The target is phosphopantetheine adenylyltransferase from Nitratidesulfovibrio vulgaris: MDDERGKLAVYPGTFDPLTMGHVSLIRRGRQIFDRVIVAVAMDTPKTPLFSLDERVRMAEEVFADHEGITVEPFSGLLVDYAERRGANVILRGLRAVSDFEYEFQLALMNRKLKRHVQTVFLMTDYQWLYISSTIIKAAASLGGDIKGLVPDNVYRRLREKYGYPYPLNPGLALSTEADEDLPPSL

The starting design is a 66-residue minibinder: MSKEELKKLLKLFVEYSIKYGVEEMTLIIPKDKIEVYVKDGKFYINSEDLKEFVEDEVEKTKEKLK

A model of the two together, with the target as the first chain:
């Protein structure tokens, strides 16, 4: 374990979108490993809210001033990608004890596919324990206040996707107040 | 993390690692400054307070799987 910490770790996800929970874990990972690749999955089981290019760009913007953190898209098996990048570590976040069995089984499958790749689990910081892209999207789609739960650039992009700042009263629009959250169903 | 949630997570890590014959895996809990790992069938933890608990769980799990 200690010999791997001075090396390259891959942190995979769809990041649709990137959340402060993701940012917190990636920064924690960078404190442990010399380099962390934020690997944005091209292959997703459902159509994402944001395109691959949008997801990559938003993550790149967040980590632009973070030395040792880079962002790349990937396709195919995660372990094949990790091997091609010379990464011996897949970094996975755990949000709750209830997620452990699922994540453990995924890690075992990855190890069976590629013996040289190990998984390091990072438990999520308590303040971000209940934050996920799915929950964030659900709240944002209903006009909920998600500011601070995602990076600022992601916040703006979510508002754009869901029709915010779709004017509450287009004929009475006020300059700065036109950015107020609005339920999609006006 | 509550003490009980932490112990439950450590128990699961031990049980699954032994059950599936895991050669190497690491769990890090940054807020609590806990690191536990298995390597070559042996378990290590960086907490003296939790060392006995982990050792006890290893023994219990090996007995259950005989």
């Amino acid at each position: 374990m200690d010999d791997e910490r001075g090396k390259l770790a891959v942190y995979p996800g769809t990041f649709d979108p990137l959340t402060m929970g993701h940012v917190s874990l990636i920064r924690r990972g960078r404190q442990i490993f010399d380099r962390v690749i934020v690997a944005v999955a091209m292959d997703t089981p459902k159509t994402p809210l944001f395109s691959l290019d949008e997801r990559v760009r938003m993550a790149e913007e967040v980590f632009a001033d973070h030395e040792g953190i880079t962002v790349e898209p990937f396709s195919g098996l995660l372990v094949d990608y990790a091997e091609r990048r010379g990464a011996n570590v897949i970094l996975r976040g755990l949000r709750a004890v209830s997620d452990f069995e699922y994540e453990f089984q995924l890690a075992l499958m990855n190890r069976k596919l590629k013996r040289h790749v190990q998984t390091v689990f990072l438990m999520t910081d308590y303040q971000w324990l209940y934050i996920s892209s799915t929950i964030i999207k659900a709240a944002a789609s209903l006009g909920g206040d998600i500011k601070g739960l995602v990076p600022d650039n992601v916040y703006r992009r979510l508002r754009e996707k869901y029709g915010y700042p779709y004017p509450l009263n287009p004929g009475l629009a006020l300059s700065t107040e036109a950015d107020e959250d609005l339920p999609p169903s006006l | 993390m509550s003490k009980e949630e932490l112990k439950k997570l450590l128990k699961l890590f031990v049980e699954y690692s032994i059950k599936y014959g895991v050669e190497e895996m690491t769990l890090i809990i940054p807020k609590d400054k806990i690191e536990v790992y298995v390597k070559d069938g042996k378990f290590y933890i960086n907490s003296e307070d939790l060392k006995e608990f982990v050792e006890d769980e290893v023994e219990k799990t090996k007995e259950k799987l005989k």

The binder's first helix lies against a target helix bearing Val97, Phe100, Glu101 and Phe104. Its first strand pairs with the target strand around Phe121 and Met123. Every structure and effect on binding here is computed, not measured. Each step alters the best design so far, the incumbent.

## Step 1

Is E5R/K8Y/E23F/P30A an upgrade? No, a predicted downgrade. Phe23 gives up the salt bridge to target Arg115, and Ala30 loses proline's packing on target Arg28 and Met123. Binder Ile28 also loses its backbone hydrogen bond to target Met123, suggesting looser strand pairing.

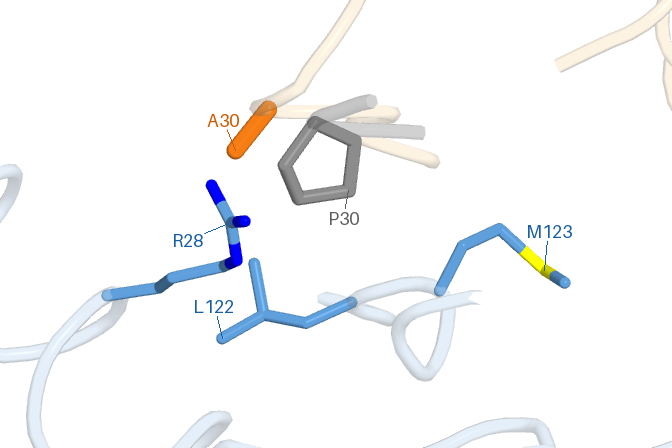
P30A beside target Arg28, Leu122 and Met123, with the old side chain gray, the new one orange and target residues blue. Dashes in these pictures mark polar contacts in a single prediction; the discussion ignores those that don't recur across predictions.

## Step 2

Does Y16L/E23W/M25Y/E35W raise binding? It doesn't; predicted binding falls. All the new side chains find packing, but the binder forfeits Tyr16's hydrogen bond to target Glu101 and the salt bridges to target Arg115 and Arg5. Hydrophobic bulk may be a poor substitute near these charges.

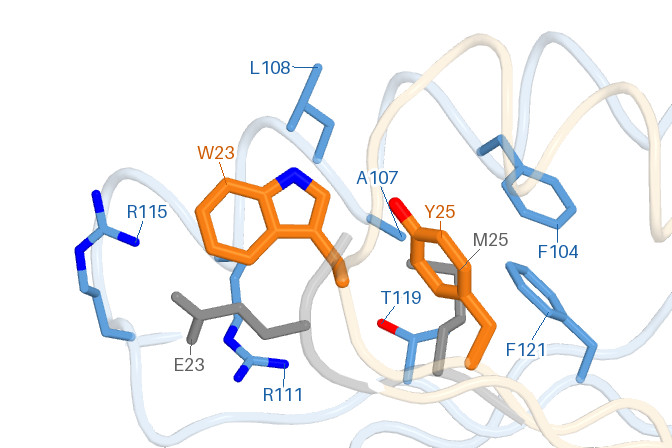
M25Y and E23W near target Phe104, Leu108, Arg111 and Phe121.

## Step 3

How is binding affected by D32E? It isn't, really, in the prediction. Neither acid makes steady contact with the target from this binder loop, and the incumbent stays.

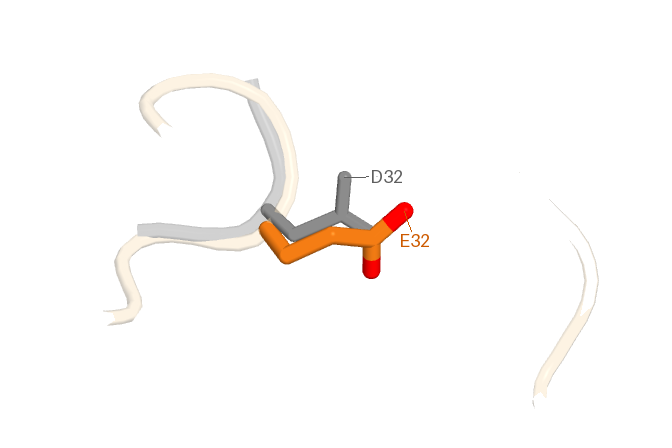
D32E, with no target residue close enough to draw.

## Step 4

Gain, loss or no change from Y16R? A large predicted gain, making a new incumbent. In the binder's first helix, Tyr16 hydrogen-bonds to target Glu101 and packs on target Phe104. Arg16 forms a salt bridge with that glutamate and lies against both Phe100 and Phe104. Arginine probably suits this spot because its charged tip complements the acid while its long stem covers the rings.

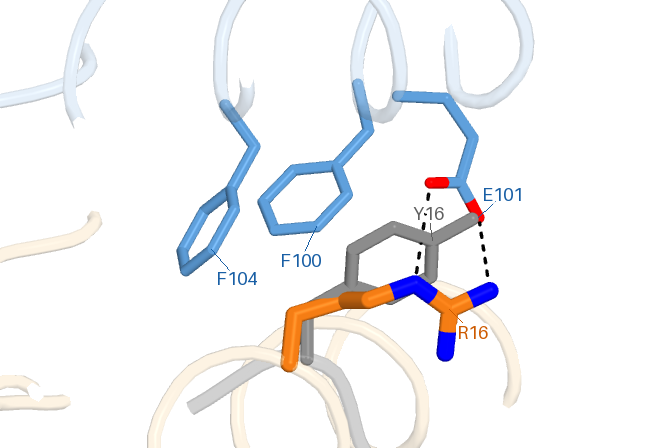
Y16R with target Phe100, Glu101 and Phe104.

## Step 5

What's the call on E5K/V22P: keep, cut or indifferent? Cut; predicted binding worsens sharply. Lys5 only grazes target Val97, and Pro22 rests on target Phe104, both like their predecessors. Binder Tyr20 loses a backbone hydrogen bond to target Arg111, perhaps because proline reshapes the nearby loop.

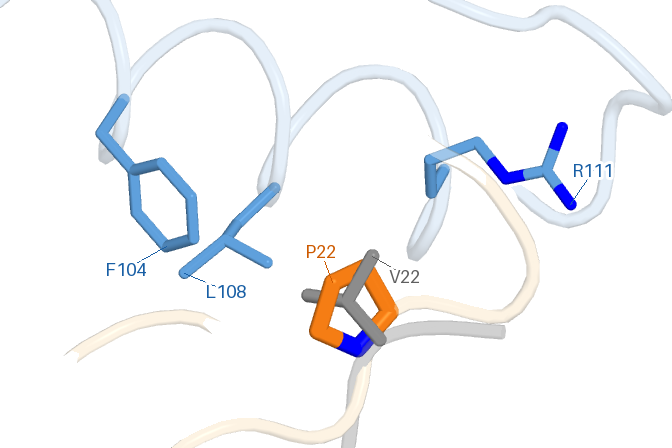
V22P near target Phe104, Leu108 and Arg111.

## Step 6

Is L9V/E23Q/E24D/L27A an upgrade? No, a large predicted downgrade. Val9 keeps leucine's partners, but Ala27 scarcely reaches target Phe121 and Gln23 loses the salt bridge to target Arg115. Asp24 trades target Gln118 for Arg111, while binder Thr26 loses its backbone bond to target Thr119. The strand seems less well seated.

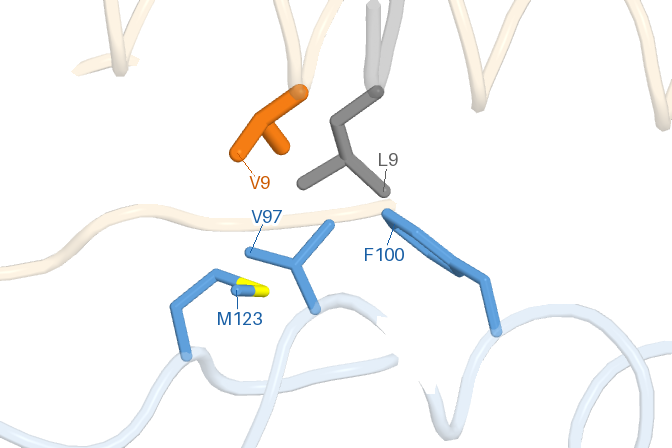
L9V near target Val97, Phe100 and Met123.

## Step 7

Does V22T/E23K/E24Q/P30R raise binding? No, it lowers predicted binding steeply. Lys23 cannot pair with target Arg115. Arg30 abandons proline's packing on target Leu122 and Met123 and sits close to target Arg28. Positive charge is plausibly unwelcome beside these arginines.

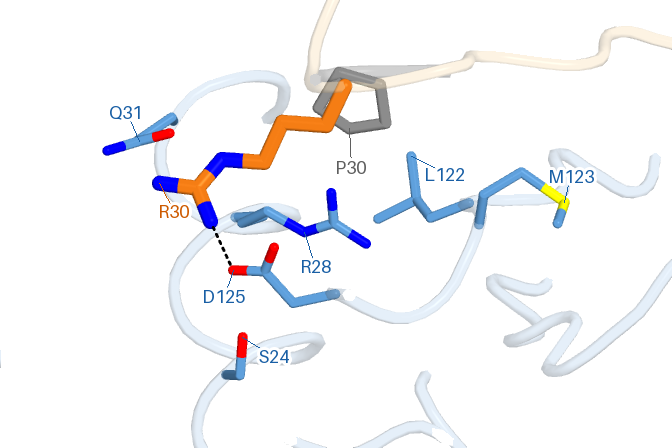
P30R near target Arg28, Leu122 and Met123.

## Step 8

How is binding affected by E5D/E23H/L27A/Y37F? Very negatively, by the prediction. No reliable placement emerges, so new contacts cannot be read. The changes remove the acid that pairs with target Arg115 and the leucine on target Phe121, but the cause remains open.

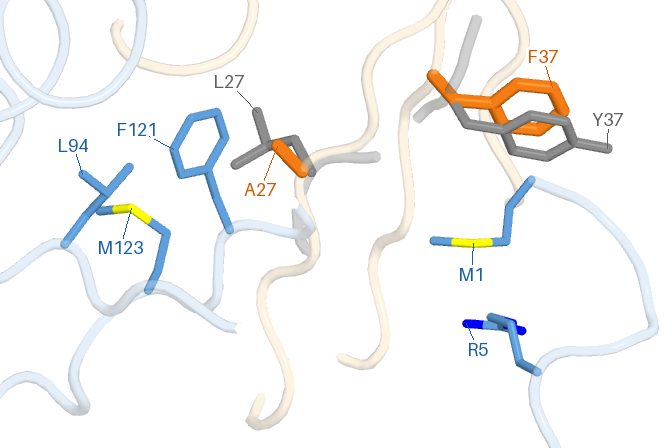
L27A and Y37F with target Met1, Arg5 and Phe121.

## Step 9

Gain, loss or no change from L12Y/M25L? A large predicted loss. Tyr12 adds a hydrogen bond to target Glu101, yet binder Leu9 and Arg16 come off target Phe100, suggesting crowding. Leu25 keeps target Phe104 and Phe121 but touches Thr119 instead of Ala107; branched leucine may fit this pocket less well than flexible methionine.

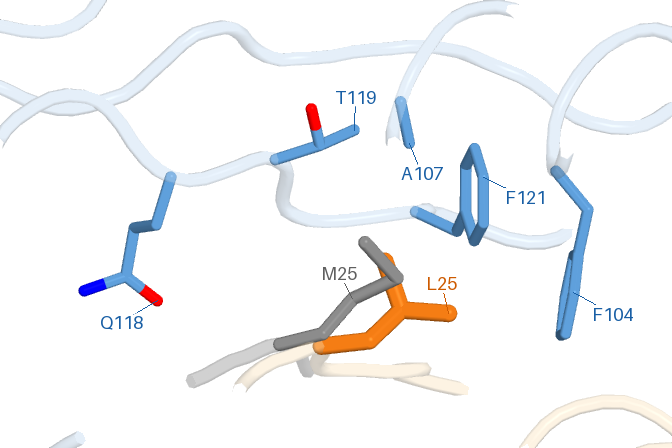
M25L among target Phe104, Ala107, Thr119 and Phe121.

## Step 10

Keep, cut or indifferent on L12I/R16I/L27I/E35F? Cut; modelled binding is far worse. Ile27 reaches more of the target's aromatic patch, but Ile16 cannot form the salt bridge to target Glu101, and Phe35 loses the one to target Arg5. The extra packing apparently fails to compensate.

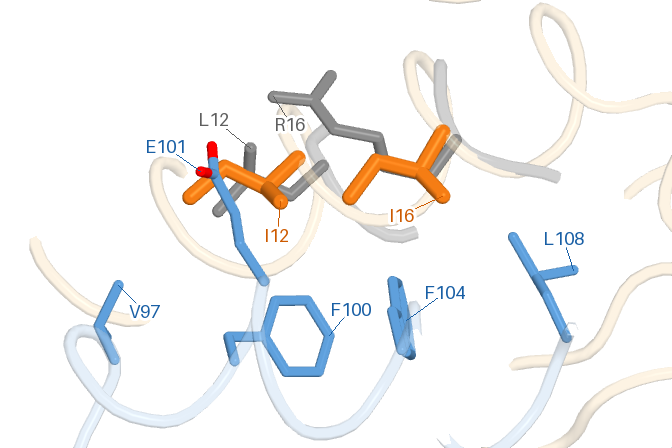
R16I and L12I near target Phe100, Glu101 and Phe104.

## Step 11

Is M1L/E23Q/M25L/P30Y an upgrade? No, a steep predicted downgrade. Leu25 again misses target Ala107, Gln23 has no steady partner, and Tyr30 only brushes target Arg28, leaving Leu122 and Met123. Any of these could contribute.

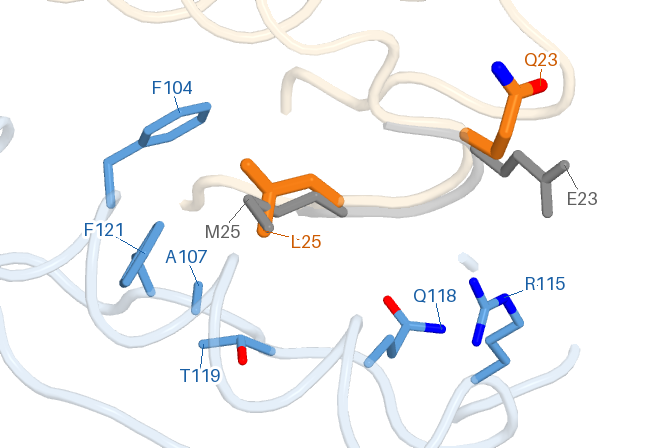
M25L and E23Q near target Phe104, Ala107, Arg115 and Phe121.

## Step 12

Does E5V/T26W/I29L/E35Q raise binding? It doesn't; predicted binding drops heavily. Trp26 gains packing on target Met1 but loses threonine's hydrogen bonds to target Gln118 and the Thr119 backbone. Leu29 slips away from target Met123, and neutral Gln35 gives up the salt bridge to target Arg5.

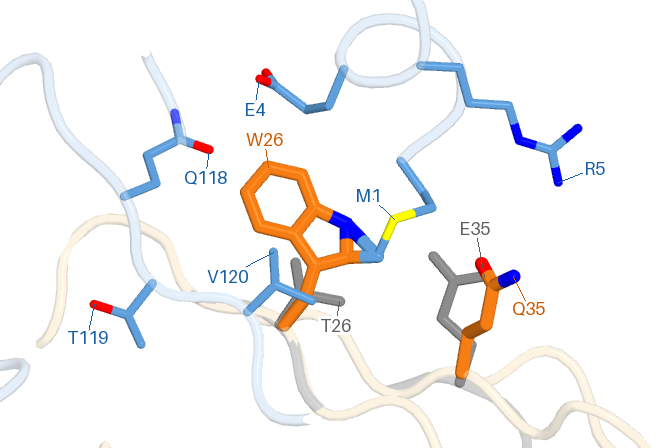
T26W and E35Q near target Met1, Arg5, Gln118 and Thr119.

## Step 13

How is binding affected by Y20H/E24N? Positively, in the prediction, and this becomes the incumbent. The smaller His20 retains packing on target Leu108 without Tyr20's backbone bond to target Arg111. Asn24 hardly touches target Gln118, to which glutamate hydrogen-bonds. These thinner contacts do not explain the gain.

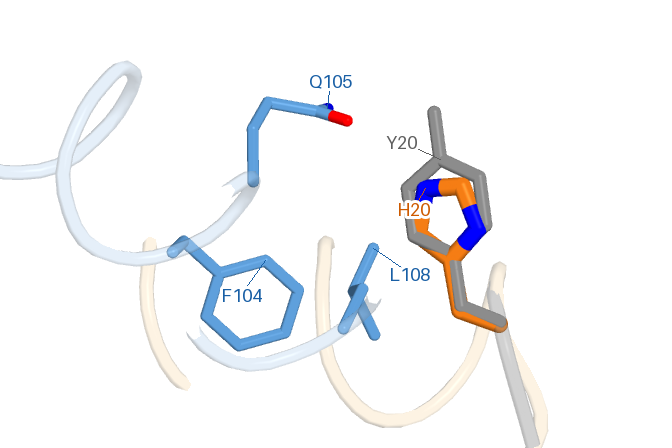
Y20H near target Phe104, Gln105 and Leu108.

## Step 14

Gain, loss or no change from L9I/L12Q/E35P/Y37L? A large predicted loss, with no trustworthy arrangement of the complex. Polar Gln12 replaces a leucine on target Phe100, and Pro35 removes target Arg5's partner while putting proline in a strand. Either could be disruptive.

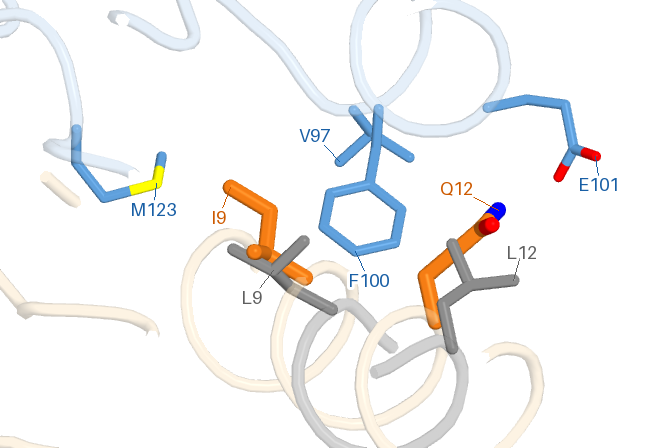
L9I and L12Q near target Val97, Phe100 and Met123.

## Step 15

What's the call on K31E/D32E/Y37W/E57T? Keep; predicted binding improves, giving a new incumbent. Glu31, Glu32 and binder Met1 now pack on and hydrogen-bond to target Tyr126, which Lys31 only skims. Trp37 settles on target Met1, while Thr57 makes no steady contact. The new bonds may outweigh Glu31's proximity to the like-charged target Asp125. D32E alone is neutral in step 3, so any benefit from it probably depends on context.

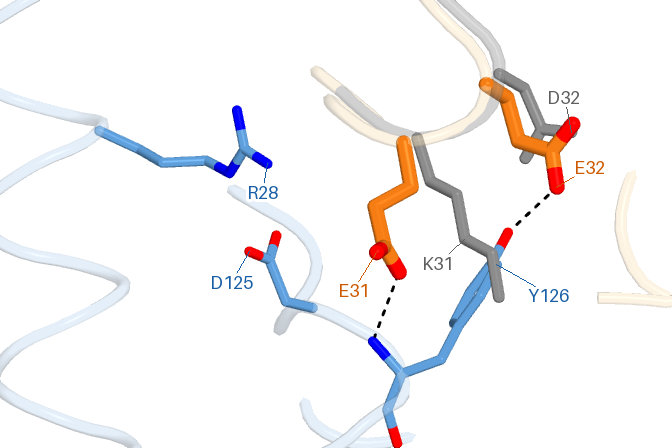
K31E and D32E near target Arg28, Asp125 and Tyr126.

## Step 16

Is L12F/F13E/M25L/E31N an upgrade? No, a major predicted downgrade, and the binder's position is too uncertain to read contacts. Glu13 puts a charge where phenylalanine packs on target Phe100, a plausible but unisolated cause.

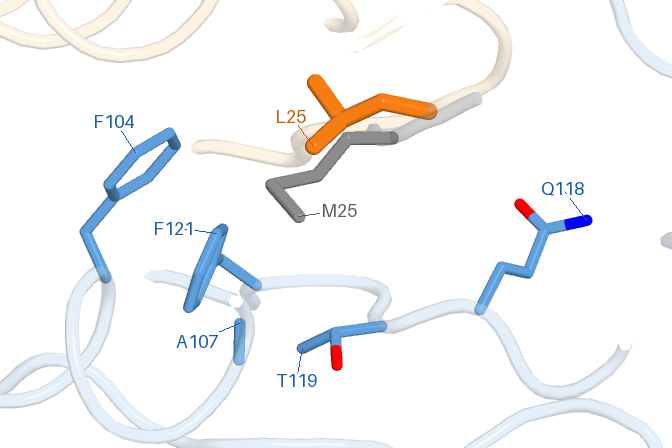
M25L, laid onto the earlier design's pose, near target Phe104, Ala107 and Phe121.

## Step 17

Does R16S/E31L raise binding? No, it lowers predicted binding. Short Ser16 keeps target Phe104 but loses Phe100 and the Glu101 salt bridge. Leu31 avoids the like-charge pairing with target Asp125, yet the hydrogen bonds from binder positions 1, 31 and 32 to target Tyr126 disappear.

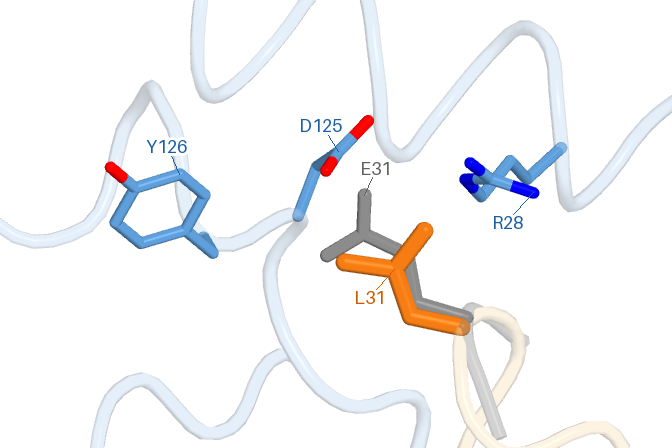
E31L near target Arg28, Asp125 and Tyr126.

## Step 18

How is binding affected by G21Y/T26R? Hardly at all, as modelled, so the incumbent stays. Tyr21 adds a backbone bond to target Arg111. Arg26 preserves threonine's packing on target Val120 and backbone bonds to Thr119 and Phe121, which may be why it is tolerated.

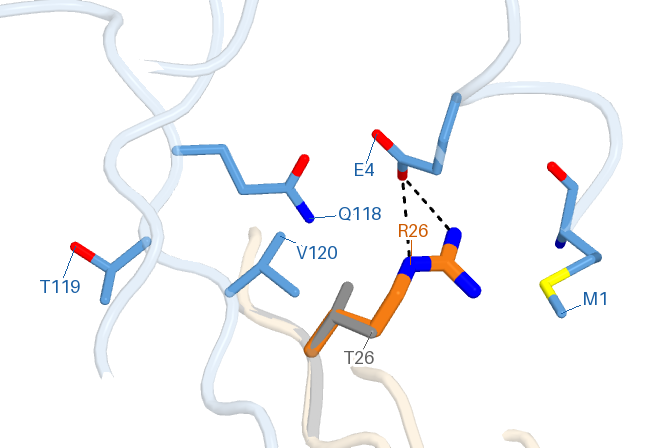
T26R near target Gln118, Thr119 and Val120.

## The resulting design

The best design carries Y16R/Y20H/E24N/K31E/D32E/Y37W/E57T and is predicted to bind far better than the start, with a confidently modelled interface: MSKEELKKLLKLFVERSIKHGVENMTLIIPEEKIEVWVKDGKFYINSEDLKEFVEDTVEKTKEKLK

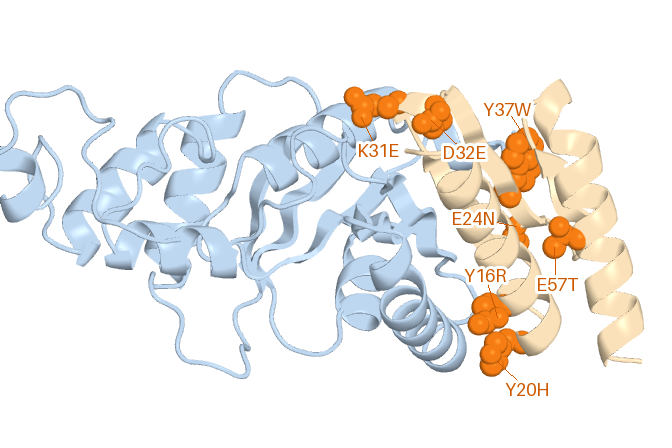
The final complex, with target pale blue, binder pale orange and changed side chains as orange spheres.

## What does this target want?

The predictions most clearly favor arginine at binder position 16, pairing with target Glu101 and covering Phe100 and Phe104. The other preferences are less certain, since they rest on grouped changes or modelled contacts.

Around the target's Phe100, Phe104 and Phe121, they favor hydrophobic binder residues: Leu9, Leu12, Phe13, Met25 and Leu27. Binder Thr26 and Ile28 supply the backbone strand pairing, followed by Ile29 and compact Pro30 on target Met123. At the edges, they favor binder His20 on target Leu108 together with Asn24, Glu31 and Glu32 hydrogen-bonding to target Tyr126, Glu35 opposite target Arg5, and Trp37 on target Met1.

The predictions discourage trading salt bridges for hydrophobic bulk, bringing positive charge to the target's arginines, and placing polar residues on its aromatic patch. Every variant replacing binder Leu12, Met25, Leu27, Pro30 or Glu35 fares worse. So does every one replacing Glu23, although its salt bridge to target Arg115 is absent from the final model.